Target, Sec-independent protein translocase protein TatA from Pseudoteredinibacter: MRLFIVLIFAAVSAQGSSVYKCTDKHGNPVYSDKPCKGVKGVEAKVSITPPPTSGSSFDDSDNEKIKDLRKKWDRDKLEKEIKQAKRDILRYRRAMDSEVSQLEQEQRMAANNLAGAQYHSSLSTQIRAATQKYTALIEDKREEIKAKQSKLEAIE

Starting minibinder: PERERNILRAILNAIIRQYRAENRQNNPPPEPRGYPDDDEEDDDDLLRDMERDVEDLLDEFAA

Modelled complex:
Amino acid sequence: MRLFIVLIFAAVSAQGSSVYKCTDKHGNPVYSDKPCKGVKGVEAKVSITPPPTSGSSFDDSDNEKIKDLRKKWDRDKLEKEIKQAKRDILRYRRAMDSEVSQLEQEQRMAANNLAGAQYHSSLSTQIRAATQKYTALIEDKREEIKAKQSKLEAIE
Amino acid sequence: PERERNILRAILNAIIRQYRAENRQNNPPPEPRGYPDDDEEDDDDLLRDMERDVEDLLDEFAA
């Protein structure tokens, strides 16, 4: 029951990155990360996965530099995502405080009769619902940060 | 050679495009509107650093 639905959404975003083989106006091959422009060009997708097989090869020293660069980019991305998630937590706390303060102000204006008491009780329920909503969002972000920090520590 | 540098540049730029696309997909809680959208400026700095790293690595290959 708990996490059953969450796993279903992960399957769709398999975007492959592509490298295109285009032809310049002199007939020479040019490789680009963008689709070939309106010149007569033949597009050929190549994988960006490591084993480059088009008859050229990078040596082990070159491959190590590429690997180190990808590690740096992975680390920098994770650090930025952690920073953003921490900002999201602050944003959620401020939104919760604003919504709760509005509801508490309405509670102070409730009439001193049975209808006012029922309105006050209804507002108390709304305050609890808002608090539970934002607390859950904050906890989700804390779990996200923890997972990303673990990934960051696994990068050497 | 020039061909290998061109291939490497295209591969690295494709990786950068993938990172940009993933970041836009994973973007933003739509609900609260408390602050201006600073996230794109932070992404621009990350992407600019990546592009600089590409040129630095390509320069090492040329040397």
């Amino acid at each position: 029951m708990r996490l059953f639905i969450v796993l279903i959404f992960a399957a769709v975003s398999a975007q492959g990155s592509s490298v295109y083989k285009c032809t310049d106006k002199h007939g020479n091959p040019v490789y680009s990360d963008k689709p070939c422009k309106g010149v007569k060009g033949v597009e050929a997708k190549v994988s960006i996965t490591p084993p480059p097989t088009s008859g050229s090869s990078f040596d082990d020293s070159d491959n190590e530099k590429i690997k180190d660069l990808r590690k740096k980019w992975d680390r920098d991305k994770l650090e930025k995502e952690i920073k953003q998630a921490k900002r999201d937590i602050l944003r959620y706390r401020r939104a919760m405080d604003s919504e709760v303060s509005q509801l508490e102000q309405e509670q102070r204006m409730a009439a001193n009769n049975l209808a006012g008491a029922q309105y006050h009780s209804s507002l108390s329920t709304q305050i609890r619902a808002a608090t539970q909503k934002y607390t859950a969002l904050i906890e989700d972000k804390r779990e996200e940060i923890k997972a990303k920090q673990s990934k960051l520590e696994a990068i050497e | 050679p020039e061909r290998e540098r061109n291939i490497l540049r295209a591969i690295l730029n494709a990786i950068i495009r993938q990172y940009r696309a993933e970041n836009r997909q994973n973007n933003p809680p739509p609900e609260p509107r408390g602050y201006p959208d600073d996230d794109e400026e932070d992404d621009d700095d990350l992407l600019r650093d990546m592009e600089r790293d590409v040129e630095d690595l390509l320069d090492e290959f040329a040397a």

All structures and effects described here are computed predictions, and none has been confirmed by experiment.

## Design 1: position 8

Methionine in place of Leu8, in the binder's first helix, is predicted to be beneficial relative to the starting design. Leucine touches target Ile66, while methionine also reaches Phe58 and Asp62, and binder Ile11 gains contact with target Val19, Phe58 and Ile66. The longer, flexible side chain probably fills this largely hydrophobic patch better. This design becomes the reference.

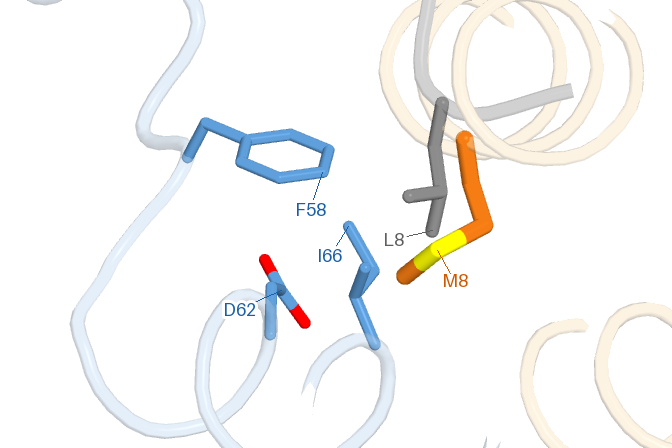
Methionine (orange) in place of binder Leu8 (gray), with target Phe58, Asp62 and Ile66 (blue). Throughout, dashed lines are the polar contacts of just the one model drawn; the discussion ignores those that don't recur across predictions.

## Design 2: position 15

With methionine in place of Ile15, the predicted effect is negative. The new side chain keeps isoleucine's contacts with target Arg70 and Trp73 and adds Ile66. However, binder Ile11 and Leu12 both lose Ile66, and Leu12 also loses target Leu69, suggesting that methionine displaces its neighbors. The reference stands.

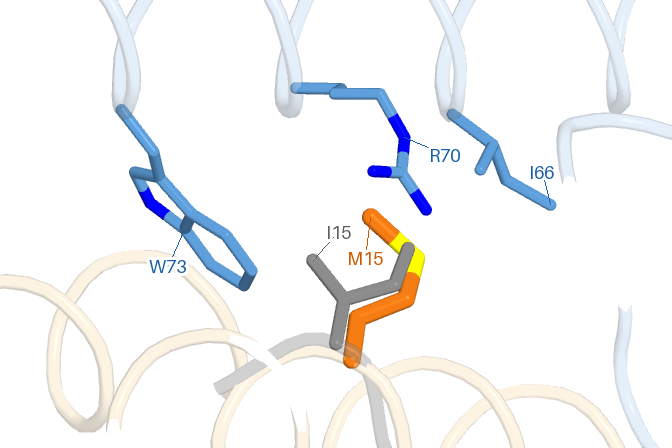
Methionine in place of Ile15, with target Ile66, Arg70 and Trp73.

## Design 3: positions 3, 11 and 13

Asparagine in place of Arg3, tyrosine in place of Ile11 and histidine in place of Asn13 are together predicted to be deleterious. Binder position 3 loses its hydrogen bond to target Tyr31, and position 13 loses target Asp33. As the pose shifts, the tyrosine leaves isoleucine's hydrophobic patch for target residues 48 to 51 and a hydrogen bond to Arg70. The ring may be too bulky, but its effect is not isolated.

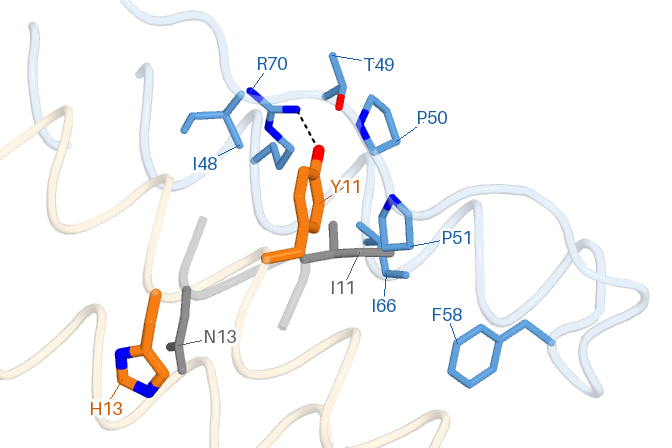
Tyrosine in place of Ile11 and histidine in place of Asn13, with target Ile48 to Pro51, Phe58, Ile66 and Arg70.

## Design 4: positions 12, 27 and 50

Isoleucine in place of Leu12, lysine in place of Asn27 and leucine in place of Met50 have a strongly negative predicted effect. No reliable binding arrangement emerges. In the reference, binder Leu12 lies against target Ile66, Leu69 and Trp73, Met50 also meets Trp73, and the loop residue Asn27 only grazes target Glu81. Reshaping two side chains around Trp73 is a plausible cause.

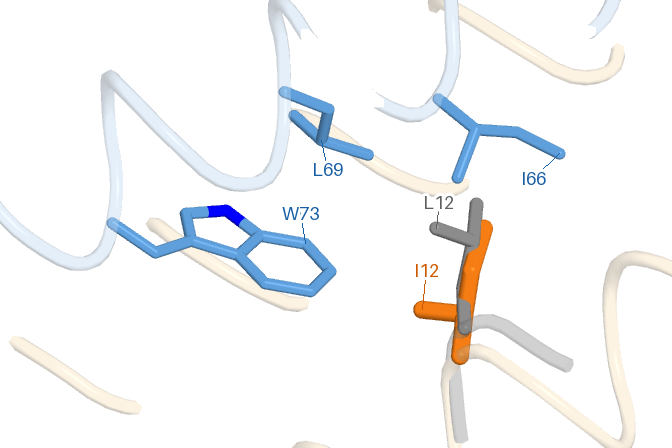
Isoleucine in place of Leu12, with target Ile66, Leu69 and Trp73.

## Design 5: position 17

Tyrosine in place of Arg17 is predicted to be deleterious. Arginine forms a salt bridge with target Asp33, despite the nearby positive charge of Lys34. The uncharged tyrosine rests against target Val19 and Tyr31 instead, and in the shifted pose binder Asn6 and Ile7 lose Tyr31. The salt bridge probably helps hold the first helix in position.

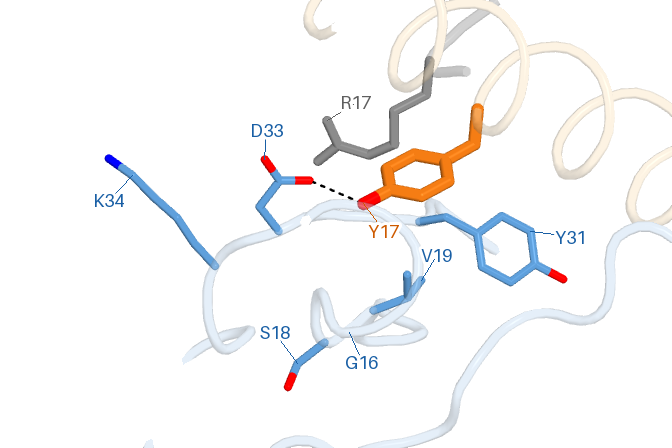
Tyrosine in place of Arg17, with target Val19, Tyr31, Asp33 and Lys34.

## Design 6: position 26

The predicted effect of glutamate in place of Asn26 is neutral. Asparagine has no consistent target contact, whereas glutamate pairs with target Lys77 but also approaches the negative Glu81. Attraction and repulsion may cancel, and the mutation is not kept.

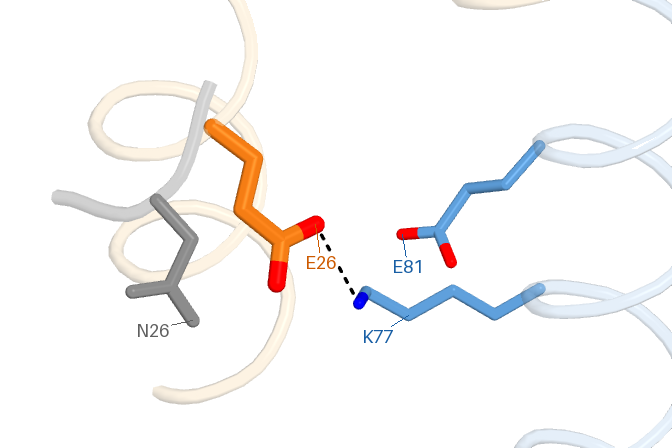
Glutamate in place of Asn26, with target Lys77 and Glu81.

## Design 7: positions 2, 7 and 61

Alanine in place of Glu2, methionine in place of Ile7 and tyrosine in place of Phe61 have a positive predicted effect. Binder position 2 stays off the interface, and methionine meets target Tyr31 and Phe58 as isoleucine does. Near the binder's C-terminus, tyrosine keeps the ring's contact with target Asp62 and adds a hydrogen bond to it. That bond may help, though credit cannot be divided. All three mutations enter the reference.

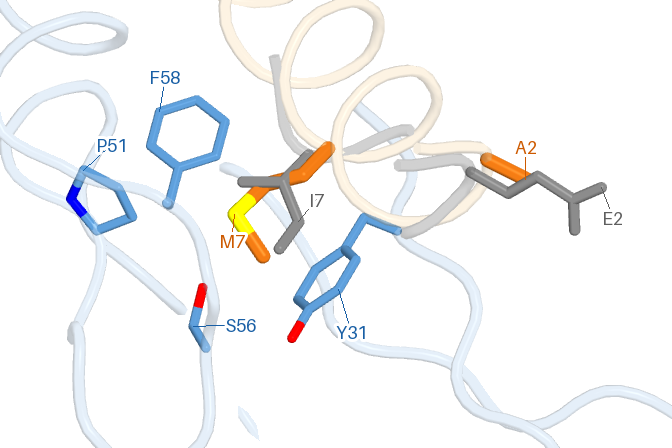
Methionine in place of Ile7 and alanine in place of Glu2, with target Tyr31, Pro51, Ser56 and Phe58.

## Design 8: positions 4, 19 and 32

Glutamine in place of Glu4, tryptophan in place of Tyr19 and lysine in place of Pro32 are predicted to be neutral. Binder position 4 loses a hydrogen bond to target Ser57, and position 32 remains out of contact. Tryptophan retains target Lys77 but gives up tyrosine's contact with Trp73 and its hydrogen bonds to Asp74 and the Arg70 backbone. New links from binder Asp42 and Asp43 to target Lys83 and Gln84 may compensate. The reference is unchanged.

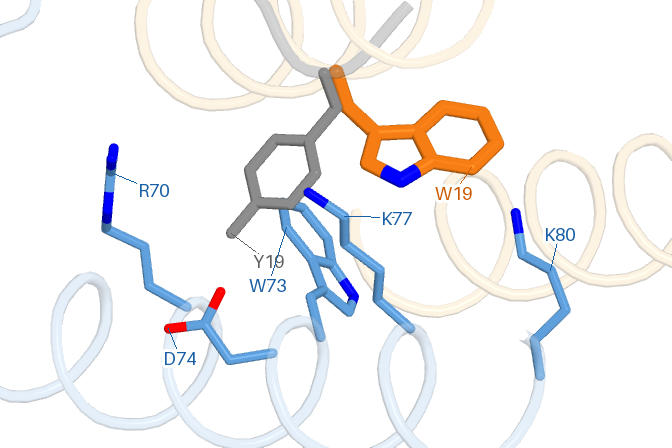
Tryptophan in place of Tyr19, with target Arg70, Trp73, Asp74, Lys77 and Lys80.

## Design 9: positions 6, 32 and 50

For isoleucine in place of Asn6, tyrosine in place of Pro32 and isoleucine in place of Met50, the predicted effect is negative. Binder Ile6 touches target Val30 and Tyr31 but cannot reproduce asparagine's hydrogen bond to the Tyr31 backbone. Binder position 50 still meets target Trp73, and position 32 remains free. Binder Ala10, Ile11 and Leu12 each lose contact with part of the target, so a looser first helix may be responsible.

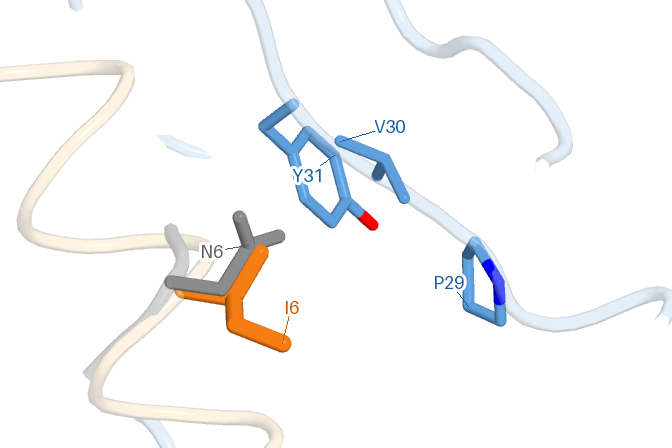
Isoleucine in place of Asn6, with target Pro29, Val30 and Tyr31.

## Design 10: position 22

Phenylalanine in place of Glu22 is predicted to be neutral. Glutamate only brushes target Lys77 here, and phenylalanine finds no lasting partner. This peripheral position seems to contribute little, and the reference keeps glutamate.

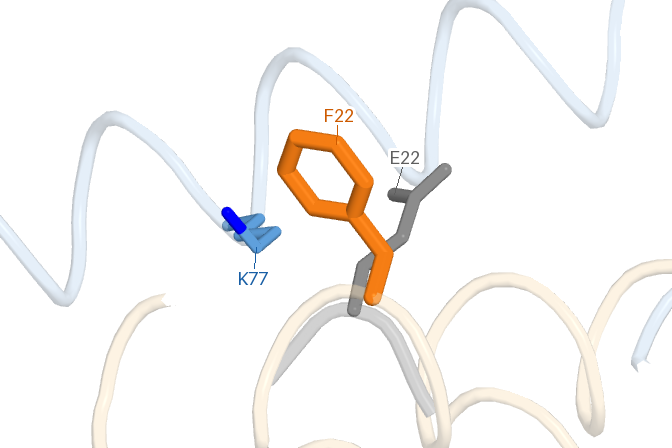
Phenylalanine in place of Glu22, with target Lys77.

## Design 11: positions 14, 32 and 46

Arginine in place of Ala14, arginine in place of Pro32 and phenylalanine in place of Leu46 are predicted to be beneficial. Binder Arg14 trades alanine's contact with target Ile48 for glancing ones with Ser18, Tyr20 and Asp33, while Arg32 touches nothing consistently. In the second helix, phenylalanine meets target Asp76, Lys77 and Lys80 as leucine does, perhaps covering their aliphatic portions more fully. Binder Arg17 and Asn23 gain hydrogen bonds to the target's Asp33 backbone and Lys80, respectively. No single cause is isolated, and all three mutations join the reference.

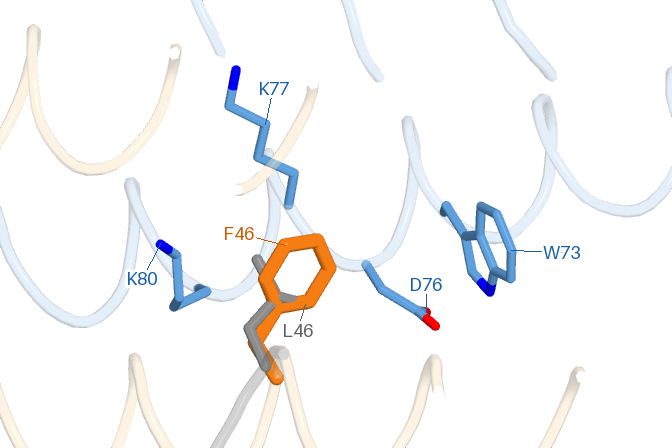
Phenylalanine in place of Leu46, with target Trp73, Asp76, Lys77 and Lys80.

## Design 12: positions 19, 39 and 42

Phenylalanine in place of Tyr19, glutamate in place of Asp39 and asparagine in place of Asp42 are predicted to be deleterious. Phenylalanine stays against target Trp73 and Lys77 but loses tyrosine's hydrogen bonds. Binder position 39 loses salt bridges to target Arg87 and Arg91, and position 42 loses those to Lys83 and Arg87. Since design 8 tolerates losing the same tyrosine hydrogen bonds, the weakened charge pairing is the likelier cause.

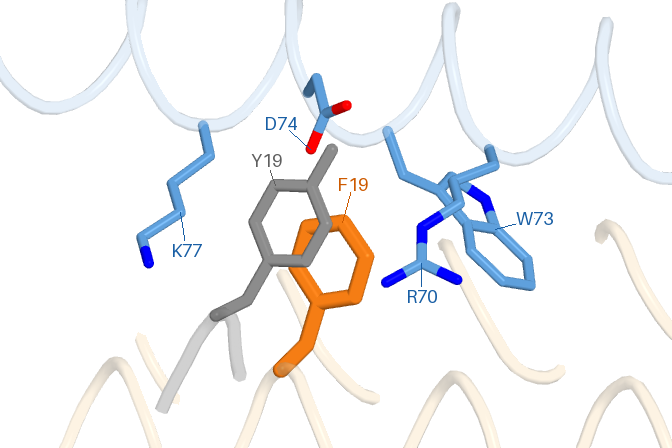
Phenylalanine in place of Tyr19, with target Arg70, Trp73, Asp74 and Lys77.

## Design 13: positions 15, 23 and 57

Leucine in place of Ile15, lysine in place of Asn23 and phenylalanine in place of Leu57 have a neutral predicted effect. Leucine keeps target Arg70 but exchanges Trp73 for Ile48, and lysine loses the hydrogen bond to target Lys80. Phenylalanine retains target Lys65 and adds Ile66, while binder Arg24 gains a salt bridge to target Asp88. Gains and losses appear to balance, and nothing is carried forward.

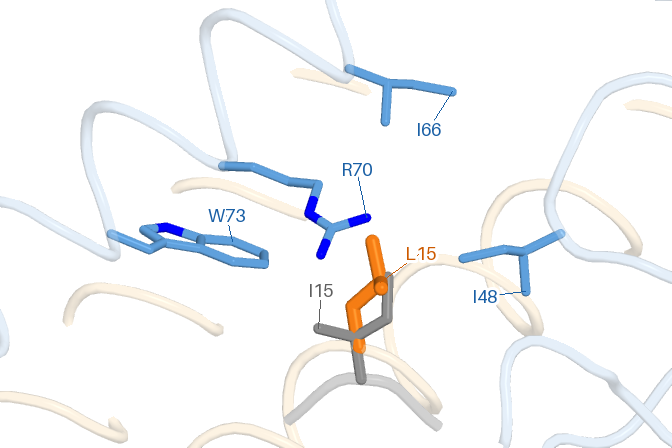
Leucine in place of Ile15, with target Ile48, Ile66, Arg70 and Trp73.

## Design 14: positions 4, 15 and 46

The predicted effect is negative for tyrosine in place of Glu4, glutamate in place of Ile15 and aspartate in place of Phe46. The tyrosine hydrogen-bonds to target Asp62, and the new acids form salt bridges with target Arg70 and Lys80, respectively. But the pose shifts, phenylalanine's broad contact disappears, and binder Met8, Ile11 and Leu12 lose target Ile66 or Leu69. The polar gains apparently fail to replace hydrophobic packing.

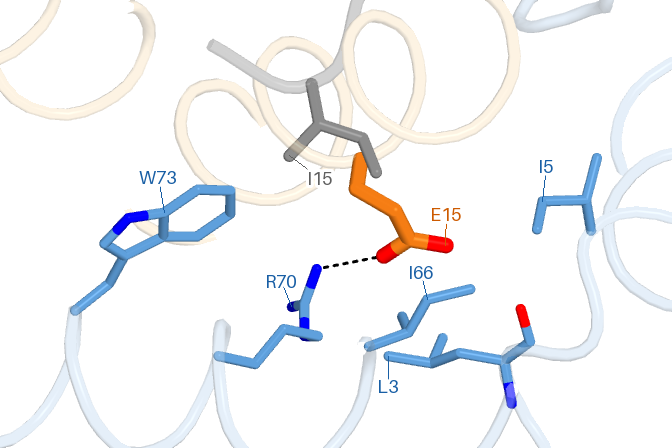
Glutamate in place of Ile15, with target Ile66, Arg70 and Trp73.

## Design 15: positions 17, 53 and 60

Tyrosine in place of Arg17, proline in place of Asp53 and valine in place of Glu60 are predicted to be strongly deleterious. The binder's placement becomes too uncertain to assign contacts. The three original residues form salt bridges with target Asp33, Lys72 and Lys65, respectively. The tyrosine is already unfavorable alone in design 5, and proline probably disrupts the second helix beside target Trp73.

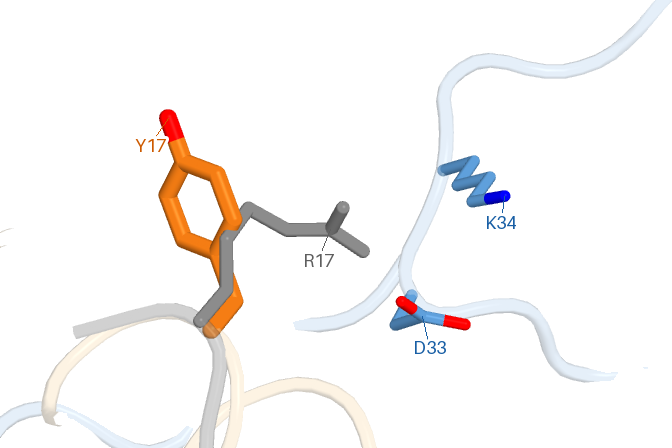
Tyrosine in place of Arg17, laid onto the reference pose, with target Asp33 and Lys34.

## Design 16: positions 6, 14 and 38

Tyrosine in place of Asn6, phenylalanine in place of Arg14 and threonine in place of Asp38 are predicted to be neutral overall. In a shifted pose, binder position 6 moves its hydrogen bond from the backbone of target Tyr31 to that of Thr49. Phenylalanine replaces arginine's faint contacts with one to target Val46, and threonine hydrogen-bonds to target Arg87, which aspartate already touches. The alternative arrangement seems comparable, and the reference stays.

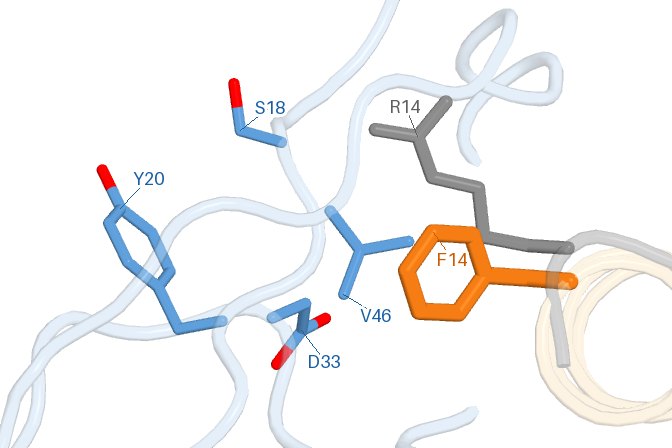
Phenylalanine in place of Arg14, with target Ser18, Tyr20, Asp33 and Val46.

## Design 17: positions 12, 15 and 39

Tyrosine in place of Leu12, valine in place of Ile15 and asparagine in place of Asp39 have a large negative predicted effect. Tyrosine extends beyond target Leu69 to Ile66 and Trp73, but binder Ile11 loses target Phe58 and Ile66. The shorter valine loses target Arg70. Asparagine hydrogen-bonds to target Arg87 and Asp88 but forfeits the salt bridges to Arg87 and Arg91. Disturbed packing and lost charge may both contribute.

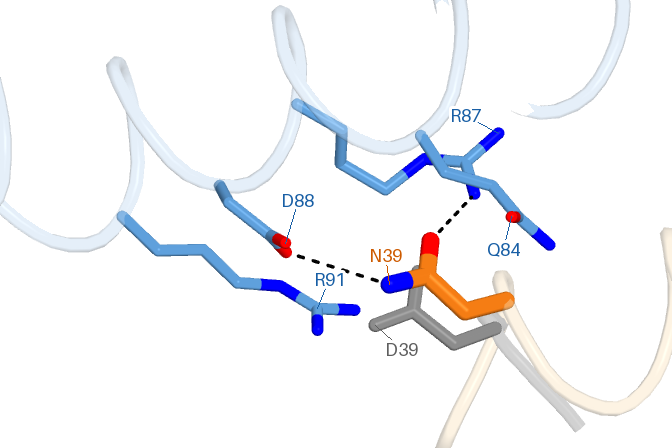
Asparagine in place of Asp39, with target Gln84, Arg87, Asp88 and Arg91.

## Design 18: positions 6, 13 and 38

With alanine in place of Asn6, glutamate in place of Asn13 and serine in place of Asp38, the predicted effect is neutral. The pose shifts, binder positions 6 and 13 lose target Tyr31 and Asp33, respectively, and serine keeps target Arg87. New contacts from binder Met7 to target Val19 and from Ile11 to Tyr31 may offset the losses. The reference is retained.

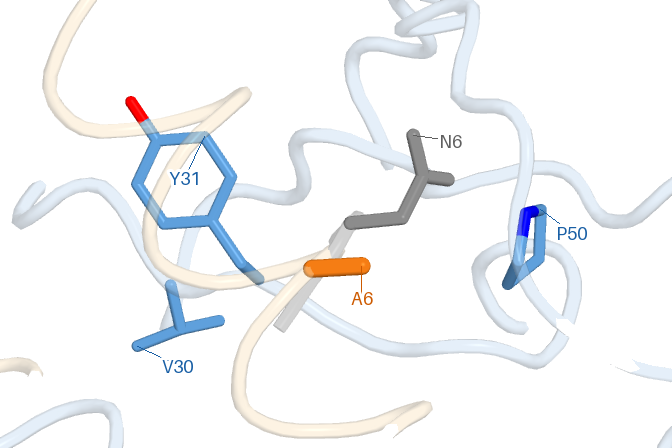
Alanine in place of Asn6, with target Val30, Tyr31 and Pro50.

## The final reference

Design 11 is the best overall, combining its mutations with those of designs 1 and 7. Its interface is confidently modelled and is predicted to be far better than the starting one.

Final sequence: PARERNMMRAILNRIIRQYRAENRQNNPPPERRGYPDDDEEDDDDFLRDMERDVEDLLDEYAA

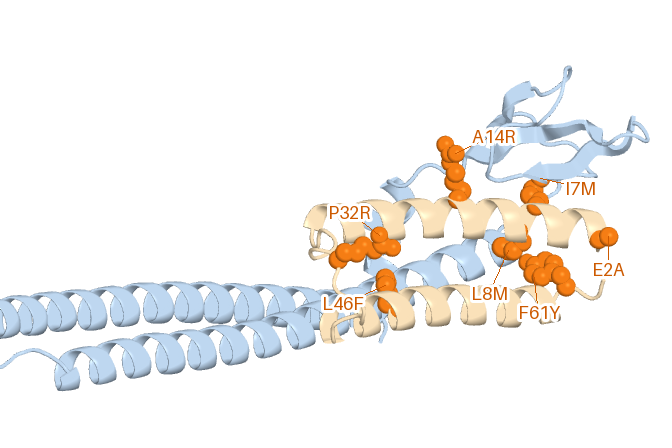
The final complex, with the target in pale blue, the binder in pale orange and side chains that differ from the start as orange spheres.

## What the predictions favor

The predictions favor a hydrophobic face on the binder's first helix. Met7, Met8, Ile11, Leu12, Ile15 and Ile16 cover target Tyr31, Phe58, Ile66, Leu69 and Trp73. Methionine helps on its own at position 8 but hurts at 15, so fit seems to matter more than length. Binder Tyr19, Met50 and Val54 also surround target Trp73, while Phe46 covers the neighboring lysines and Tyr61 hydrogen-bonds to target Asp62.

Around this core, the predictions favor complementary charges: binder Arg17 against target Asp33, Asp39 and Asp42 against target Lys83, Arg87 and Arg91, and Asp53 and Glu60 against target Lys72 and Lys65. Binder positions 22, 26 and 38 appear tolerant, as does position 6 when the pose can adjust.

The predictions argue against tyrosine at binder position 17. On the weaker evidence of combined mutations, they also discourage aromatic rings at 11 or 12, replacing Leu12, Asp39 or Met50, acids at 15 or 46, and proline within the second helix.